Side-chain swaps in a minibinder against a DUF4440 protein

The binder covers a surface where a helix of the target runs alongside a set of beta strands, mixing exposed hydrophobic side chains with acidic and basic ones. The target is a DUF4440 domain-containing protein from Bacteroidota, and the 64-residue minibinder meets it with helices 1 and 4. All structures and binding effects here are computed, not measured at the bench.

Target: MKKLYNTLLFFCFSLGIITAQEKLSDINKSEILEVFNQQELAWNRGDIPAFMEGYWKSEDLAFSGSSGAVFGWEATKERYLKSYPDTTAMGKLTFEVIKLQQVKDGVAQMIGSFYLKRTIGDLSGYFTLVWRKFDGQWVIISDHTSSAN

Starting binder: NEEDDIEEYQLRFSLMRAVVDDDKEAAAAYIDALAKFYSPETIEAMREALANGDSLRIRILLRQ

A model of the two together, with the target as the first chain:
Amino acid sequence: MKKLYNTLLFFCFSLGIITAQEKLSDINKSEILEVFNQQELAWNRGDIPAFMEGYWKSEDLAFSGSSGAVFGWEATKERYLKSYPDTTAMGKLTFEVIKLQQVKDGVAQMIGSFYLKRTIGDLSGYFTLVWRKFDGQWVIISDHTSSAN
Amino acid sequence: NEEDDIEEYQLRFSLMRAVVDDDKEAAAAYIDALAKFYSPETIEAMREALANGDSLRIRILLRQ
């Protein structure tokens, strides 16, 4: 009786672990990280239009931060151009990916941090990005970024 | 444990900053310090990627 009860309880607990959500595949991780790395490179050559290619080209793109929320790819691009009018303001960007995990097939969440090295004063902070795969291409559909300073 | 997680995160961030700054000596030192969190095979792959200037490969290896 006691042995059967303990065995049954352990089996049910193990079965629950087996049904846990699957991890993001290595191929999907590499594809997302490639897009993200190209965004970092684009920023560091002063190319905001190329940086924006990592974002979902839709009116439904969501971008939010300390200054509030904007919706749409064009509005997000204009916010970047206004906030970073030249390479002095853009500085040198470093991304760090803290966590990258699957939410569901074709949808991933990224937690990370950024550092902007600038002669006019460094900036840093954290972000949460939601990535979605459309027609074989991973793009950011939602971006919340907060500044540490 | 939380202290190891914080240390690993700080080392990974320092590595990526050194890579972006093209500071190969600092990057190599951070890769060495990361050896306690990664397999010897992954560390050697990071050293090879650093020598080749392959920042994407370093970023992918950090996520394994």

Trial 1. Arg59Lys, in helix 4, presumably makes the binder far inferior to the starting design. The arginine lies against target Leu33, forms a salt bridge with Glu40, and hydrogen-bonds to Asn37 and the Phe95 backbone. With lysine, no reliable complex is predicted. Charge alone seems insufficient: a single amine probably cannot link the target's helix and strand as the broad guanidinium does.

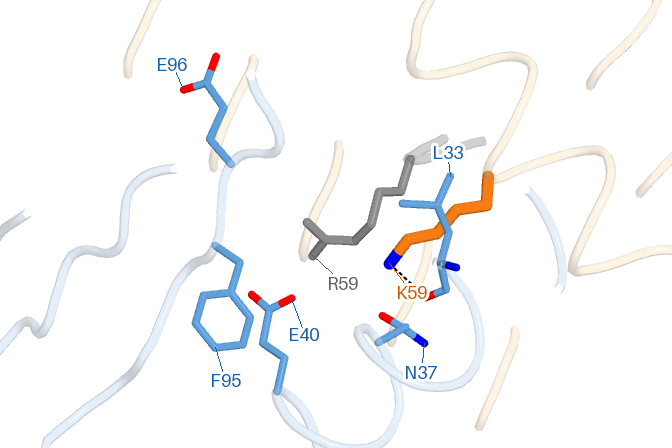
Arg59Lys beside target Leu33, Asn37, Glu40 and Phe95, with the old side chain gray, the new one orange and target residues blue. Each close-up shows one of several predicted models, with close polar atoms joined by dashes; the description keeps to bonds found in a majority of the models.

Trial 2. After Tyr9Arg, in helix 1, predicted binding improves. The tyrosine rests on target Glu96 and Ile98 and hydrogen-bonds to Ser113. Arginine keeps the packing and trades that bond for a salt bridge with Glu96, which binder Arg12 relinquishes. A flexible polar side chain may suit this partly charged spot better than a ring. The swap is kept.

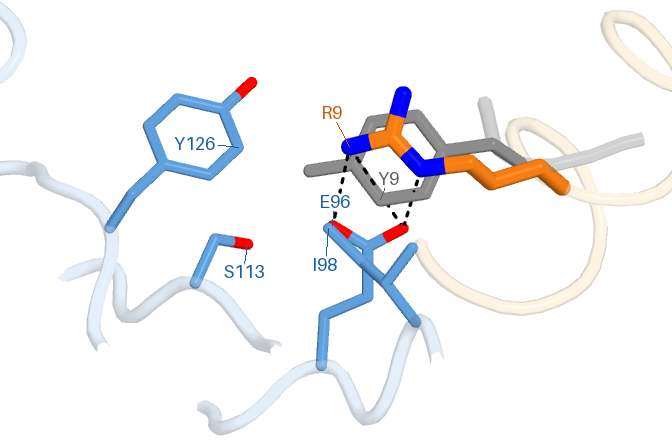
Tyr9Arg near target Glu96, Ile98 and Ser113.

Trial 3. Given Arg9His, the binder will likely bind much worse. No convincing placement remains in which to look for arginine's contacts with target Glu96 and Ile98. Histidine is shorter, stiffer and mostly neutral, and perhaps cannot adapt to this surface. Arg9 stays.

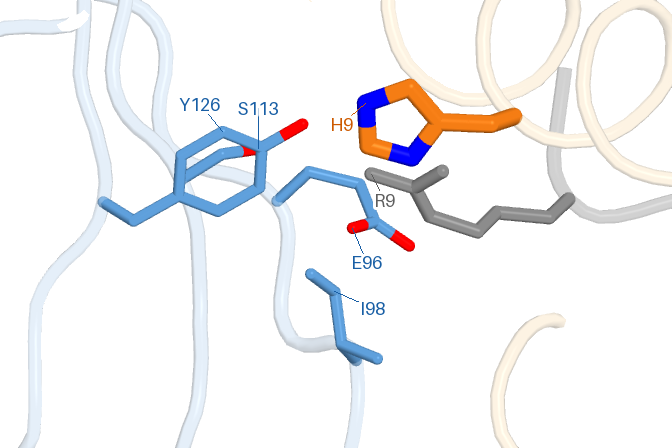
Arg9His near target Glu96 and Ile98.

Trial 4. Arg63Leu, at the end of helix 4, makes modelled binding stronger. Leucine retains the packing on target Leu33 and Val97 but gives up a hydrogen bond to the Val97 backbone. Elsewhere, binder Val20 gains a backbone hydrogen bond to target Lys92, while Arg9 loses its salt bridge and Phe13 leaves target Thr94. This hydrophobic patch, with target lysines nearby, may be a poor home for a long cation. Leu63 is carried forward.

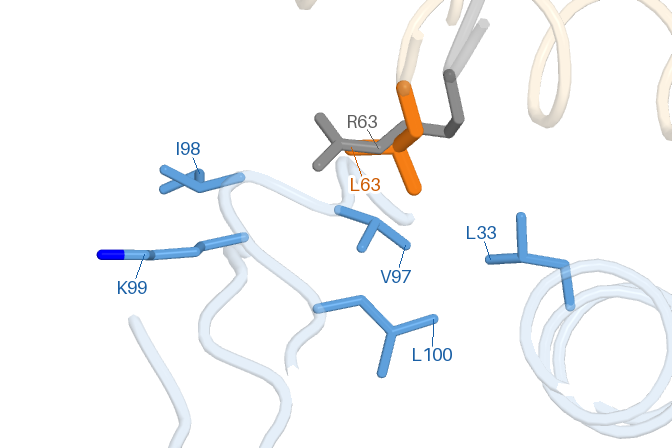
Arg63Leu against target Leu33 and Val97.

Trial 5. The Glu3Asp swap is predicted to be about neutral for affinity. Neither residue, at the start of helix 1, makes lasting contact with the target, and the charge is unchanged. Glu3 remains.

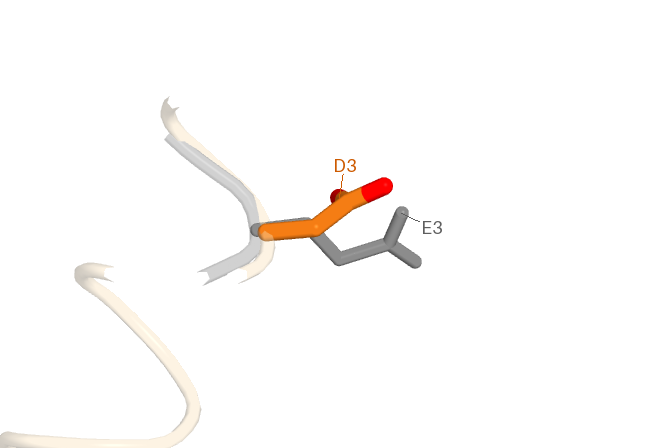
Glu3Asp, with no target residue near enough to draw.

Trial 6. Arg9Lys, Leu56Tyr, Ile60Arg and Leu63Phe are evaluated together and hurt predicted binding badly. Beforehand, binder position 9 touches target Ile98, while the three aliphatic residues of helix 4 surround target Leu33. Afterwards the binder has no dependable pose. Larger side chains may crowd that patch, but no single swap can be blamed, and none is kept.

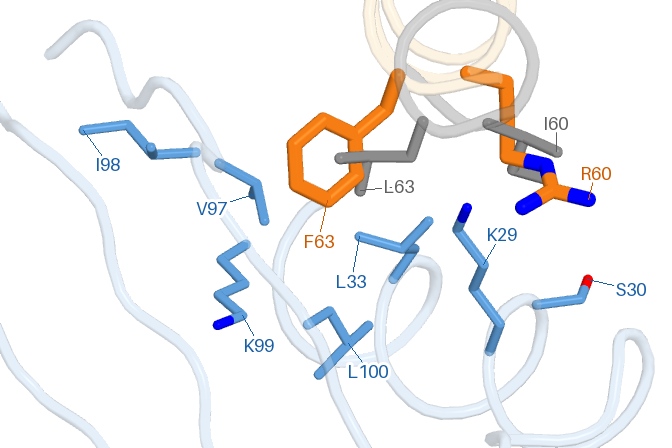
Leu63Phe and Ile60Arg near target Ser30, Leu33 and Val97.

Trial 7. Leu63Glu presumably leaves the binder on par with the best design so far. Glutamate still packs on target Leu33 and Val97 and adds a backbone hydrogen bond with Lys29. Binder Arg9 regains target Glu96 and hydrogen-bonds to Tyr126; binder Phe13 shifts from target Tyr115 to Thr94, and Val20 loses its hydrogen bond. The gain in trial 4 may therefore owe more to removing arginine than to adding hydrophobicity. Leu63 stays.

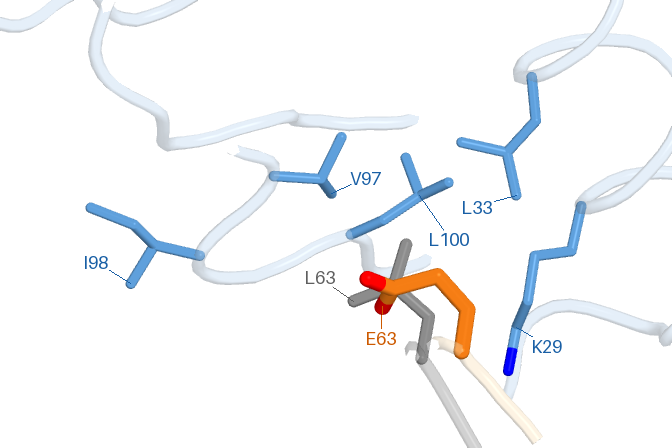
Leu63Glu beside target Lys29, Leu33 and Val97.

Trial 8. With Ile6Glu, Phe13Met, Leu56Ile and Ile58Leu, computed binding improves. Binder positions 6 and 58 stay clear of the target. Where Phe13 touches target Glu96 and Tyr115, methionine also reaches Thr94, Ser113 and Phe114, perhaps because it can bend along the strands. Ile56 keeps target Leu33 and Asn37 but exchanges Glu34 for Ser30. Binder Leu63 moves off target Leu33 toward Ile98 and Lys99, and Val20 loses its hydrogen bond. The credit cannot be apportioned, and all four swaps are carried forward.

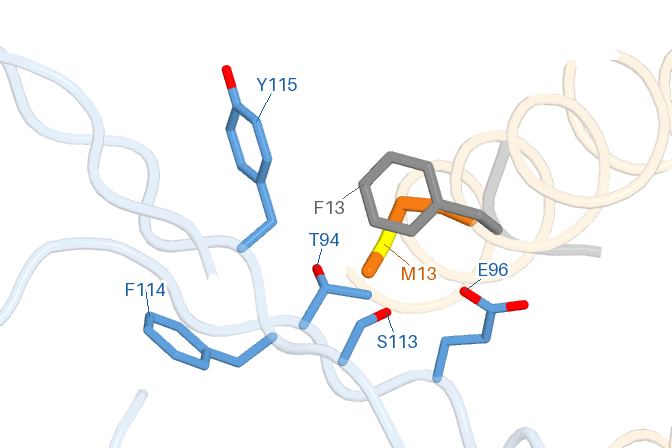
Phe13Met over target Thr94, Glu96, Ser113, Phe114 and Tyr115.

Trial 9. If the binder is given Arg12Tyr, it will likely bind far worse. In the best design so far, Arg12 again forms a salt bridge with target Glu96. Tyrosine merely leans on Glu96 and hydrogen-bonds to the Val97 backbone, while neighbouring binder Met13 loses target Ser113, Phe114 and Tyr115. The ring seems to cost both a charge pair and the seating of helix 1. Arg12 is retained.

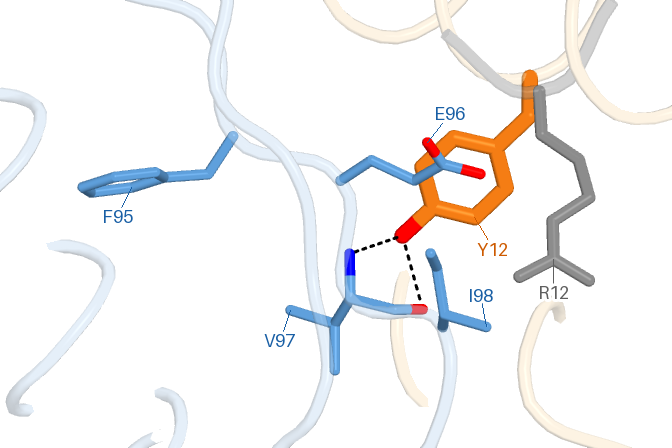
Arg12Tyr beside target Glu96 and Val97.

Trial 10. Combining Arg12Ala, Ala35Gly, Ser55Thr and Arg59Leu makes predicted binding much weaker. The binder can no longer be placed with confidence. Its Ala35, in helix 2, is off the interface, and Ser55 only grazes target Asn37. Losing the salt bridges to target Glu96 and Glu40 is the likeliest cause, though neither is isolated here. The set is dropped.

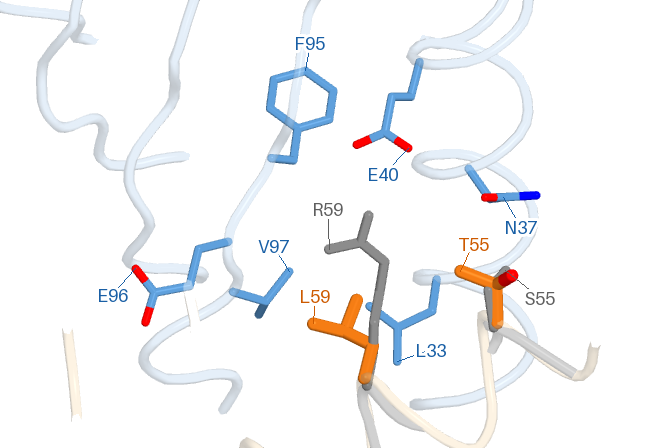
Arg59Leu and Ser55Thr near target Asn37, Glu40 and Phe95, with the variant laid onto the earlier pose.

Trial 11. Arg9Tyr, Arg17Met, Ile56His and Arg59Ile together sharply reduce predicted affinity. No trustworthy complex emerges. Binder Arg9 by now just brushes the target, but Arg17 lies on target Thr94 and Tyr115, and Ile56 on the target helix. Isoleucine at 59 cannot supply arginine's polar bonds, which could suffice to explain the loss. None is kept.

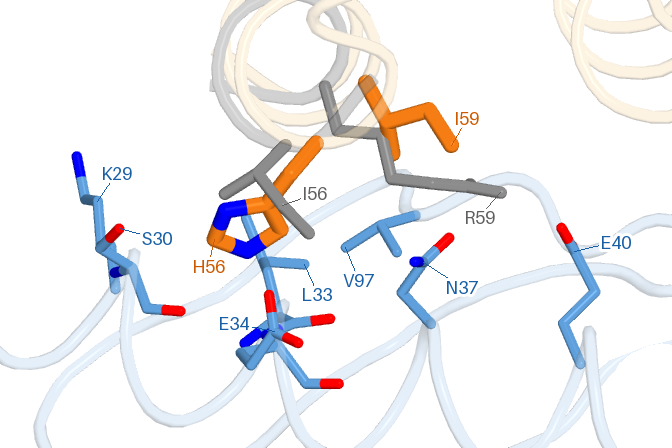
Arg59Ile and Ile56His near target Leu33, Asn37 and Glu40, with the variant laid onto the earlier pose.

Trial 12. Arg9Phe, Ala27Gly, Ser55Thr and Arg59Leu, evaluated as a group, greatly hurt modelled binding. Again the pose is unresolved. Binder positions 9 and 55 are marginal contacts and 27, in helix 2, makes none, so suspicion falls on leucine's inability to bond with target Glu40 and the Phe95 backbone. Glycine may also loosen the helix. The group is discarded.

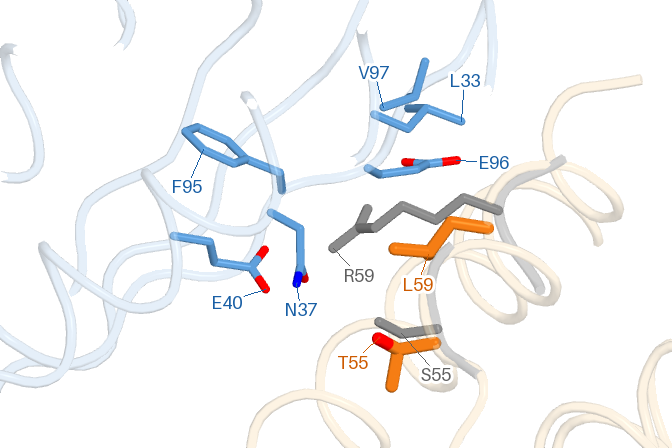
Arg59Leu and Ser55Thr by target Leu33, Glu40 and Phe95, with the variant superposed on the earlier pose.

Trial 13. Ile60Asn presumably makes the binder far inferior to the best design so far. Isoleucine packs on target Ser30 and Leu33; asparagine still touches Leu33 and hydrogen-bonds to Ser30. That bond probably cannot repay the cost of putting an amide against a leucine in place of branched hydrocarbon. Ile60 stays.

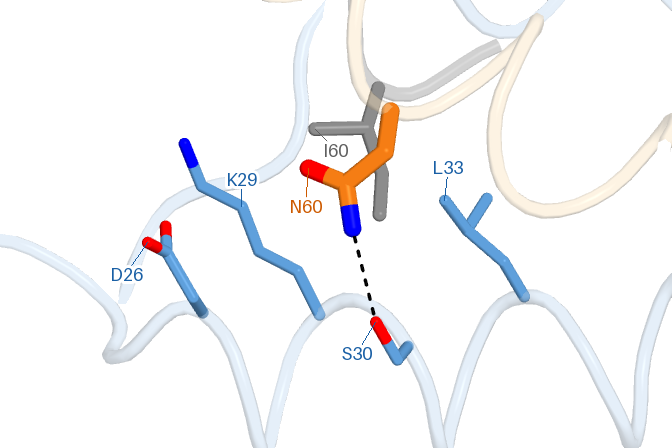
Ile60Asn against target Ser30 and Leu33.

Trial 14. After Arg17Ile, Ile56Lys, Arg59Gln and Leu63Arg, predicted binding deteriorates severely. The binder docks differently: position 17 leaves the target's strands for Lys29 and Ser30, while 56 and 59 move onto target Glu96. Binder Arg63 takes over the bonds to target Glu40 and the Phe95 backbone formerly made by Arg59, suggesting that this site attracts a guanidinium. The swaps are not adopted.

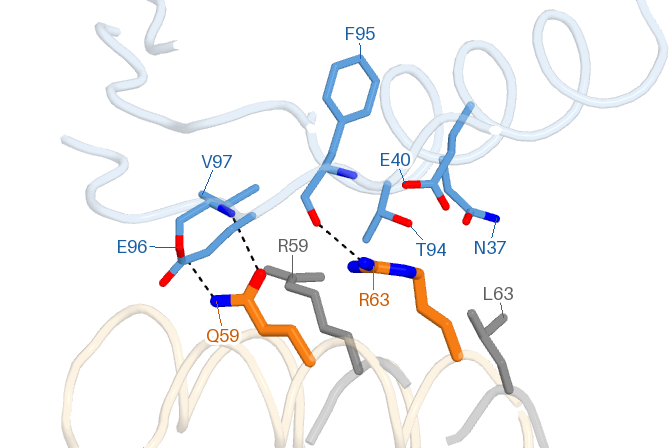
Arg59Gln and Leu63Arg near target Glu40, Phe95 and Glu96, with the old binder laid onto the new pose.

Trial 15. With Arg17Pro, the binder will likely bind much worse. Arginine lies across target Thr94 and Tyr115, whereas proline reaches only Thr94. Binder Ile56 picks up target Glu34, but Met13 loses Thr94, Ser113 and Phe114. Proline is short and lacks a backbone NH, so it probably distorts helix 1 as well. Arg17 remains.

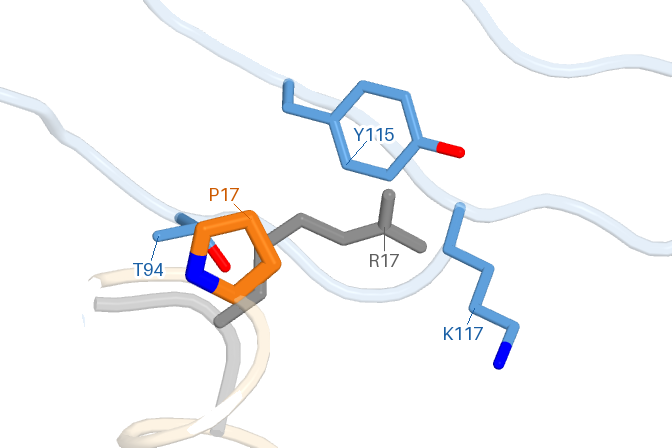
Arg17Pro near target Thr94 and Tyr115.

Trial 16. Val20Ala makes computed binding weaker. Valine, further along helix 1, packs on target Lys92 and Thr94; alanine has only a backbone hydrogen bond to Lys92. The missing methyl groups apparently matter more than that bond, and Val20 is kept.

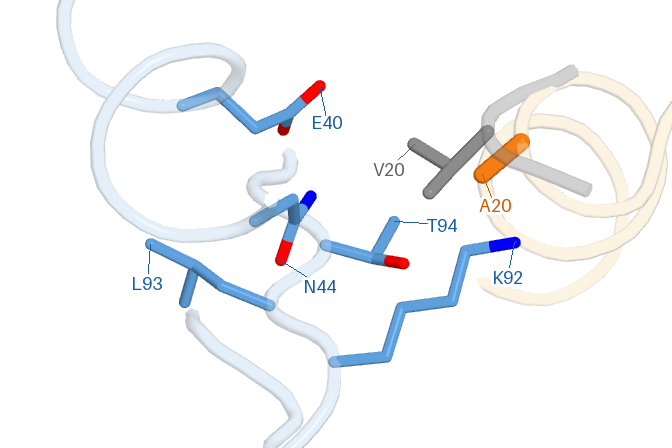
Val20Ala beside target Lys92 and Thr94.

Trial 17. The Arg17Leu swap reduces predicted affinity. Leucine keeps the packing on target Thr94 and Tyr115 and removes a positive charge near target Lys117, which now pairs with binder Asp21. Binder Leu63 loses target Ile98. These contacts do not readily explain the decline, although arginine may cover the tyrosine ring better. Arg17 stays.

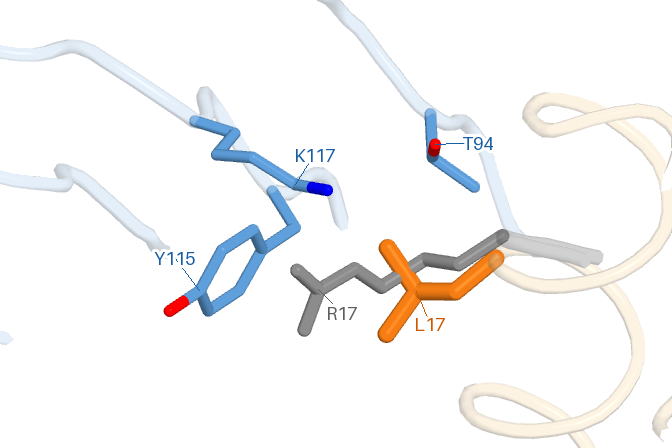
Arg17Leu near target Thr94, Tyr115 and Lys117.

Trial 18. Arg9Gln neither clearly helps nor hurts predicted binding. Arginine only skims target Glu96 and Tyr126; glutamine rests on target Ile98, which binder Leu63 lets go. With binder Arg12 engaging Glu96, a charge at position 9 appears dispensable. Arg9 is retained.

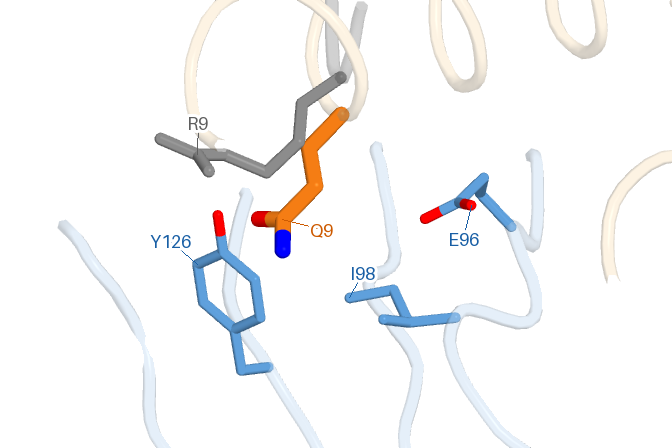
Arg9Gln near target Glu96, Ile98 and Tyr126.

The best design overall comes from trial 8 and carries Ile6Glu, Tyr9Arg, Phe13Met, Leu56Ile, Ile58Leu and Arg63Leu. It is predicted to bind far better than the start, with a confidently modelled interface.

Final binder: NEEDDEEERQLRMSLMRAVVDDDKEAAAAYIDALAKFYSPETIEAMREALANGDSIRLRILLLQ

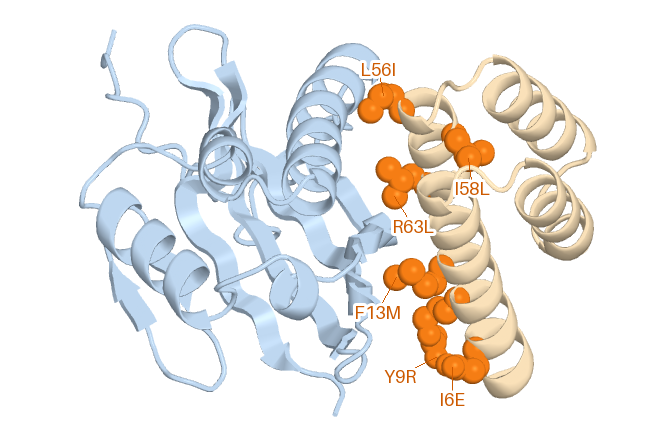
The final complex, with the target pale blue, the binder pale orange and side chains that differ from the start as orange spheres.

For this target, the predictions favor two binder arginines: Arg59 joining target Glu40 to the Phe95 backbone, and Arg12 pairing with target Glu96. Along the target's helix they favor aliphatic packing on Leu33, from binder Ile60 and the neighbouring Ile56. Over the strands, they favor binder Arg17 on target Tyr115 and Val20 on target Lys92 and Thr94, with Asp21 pairing with that lysine. Binder Met13 spreads widely there, though it and Ile56 are never tested alone. Position 63 accepts leucine or glutamate, and position 9 a flexible polar residue such as arginine or glutamine. The predictions argue against replacing Arg59, even with lysine, and against rings at 9 or 12, proline or leucine at 17, alanine at 20, asparagine at 60 and arginine at 63.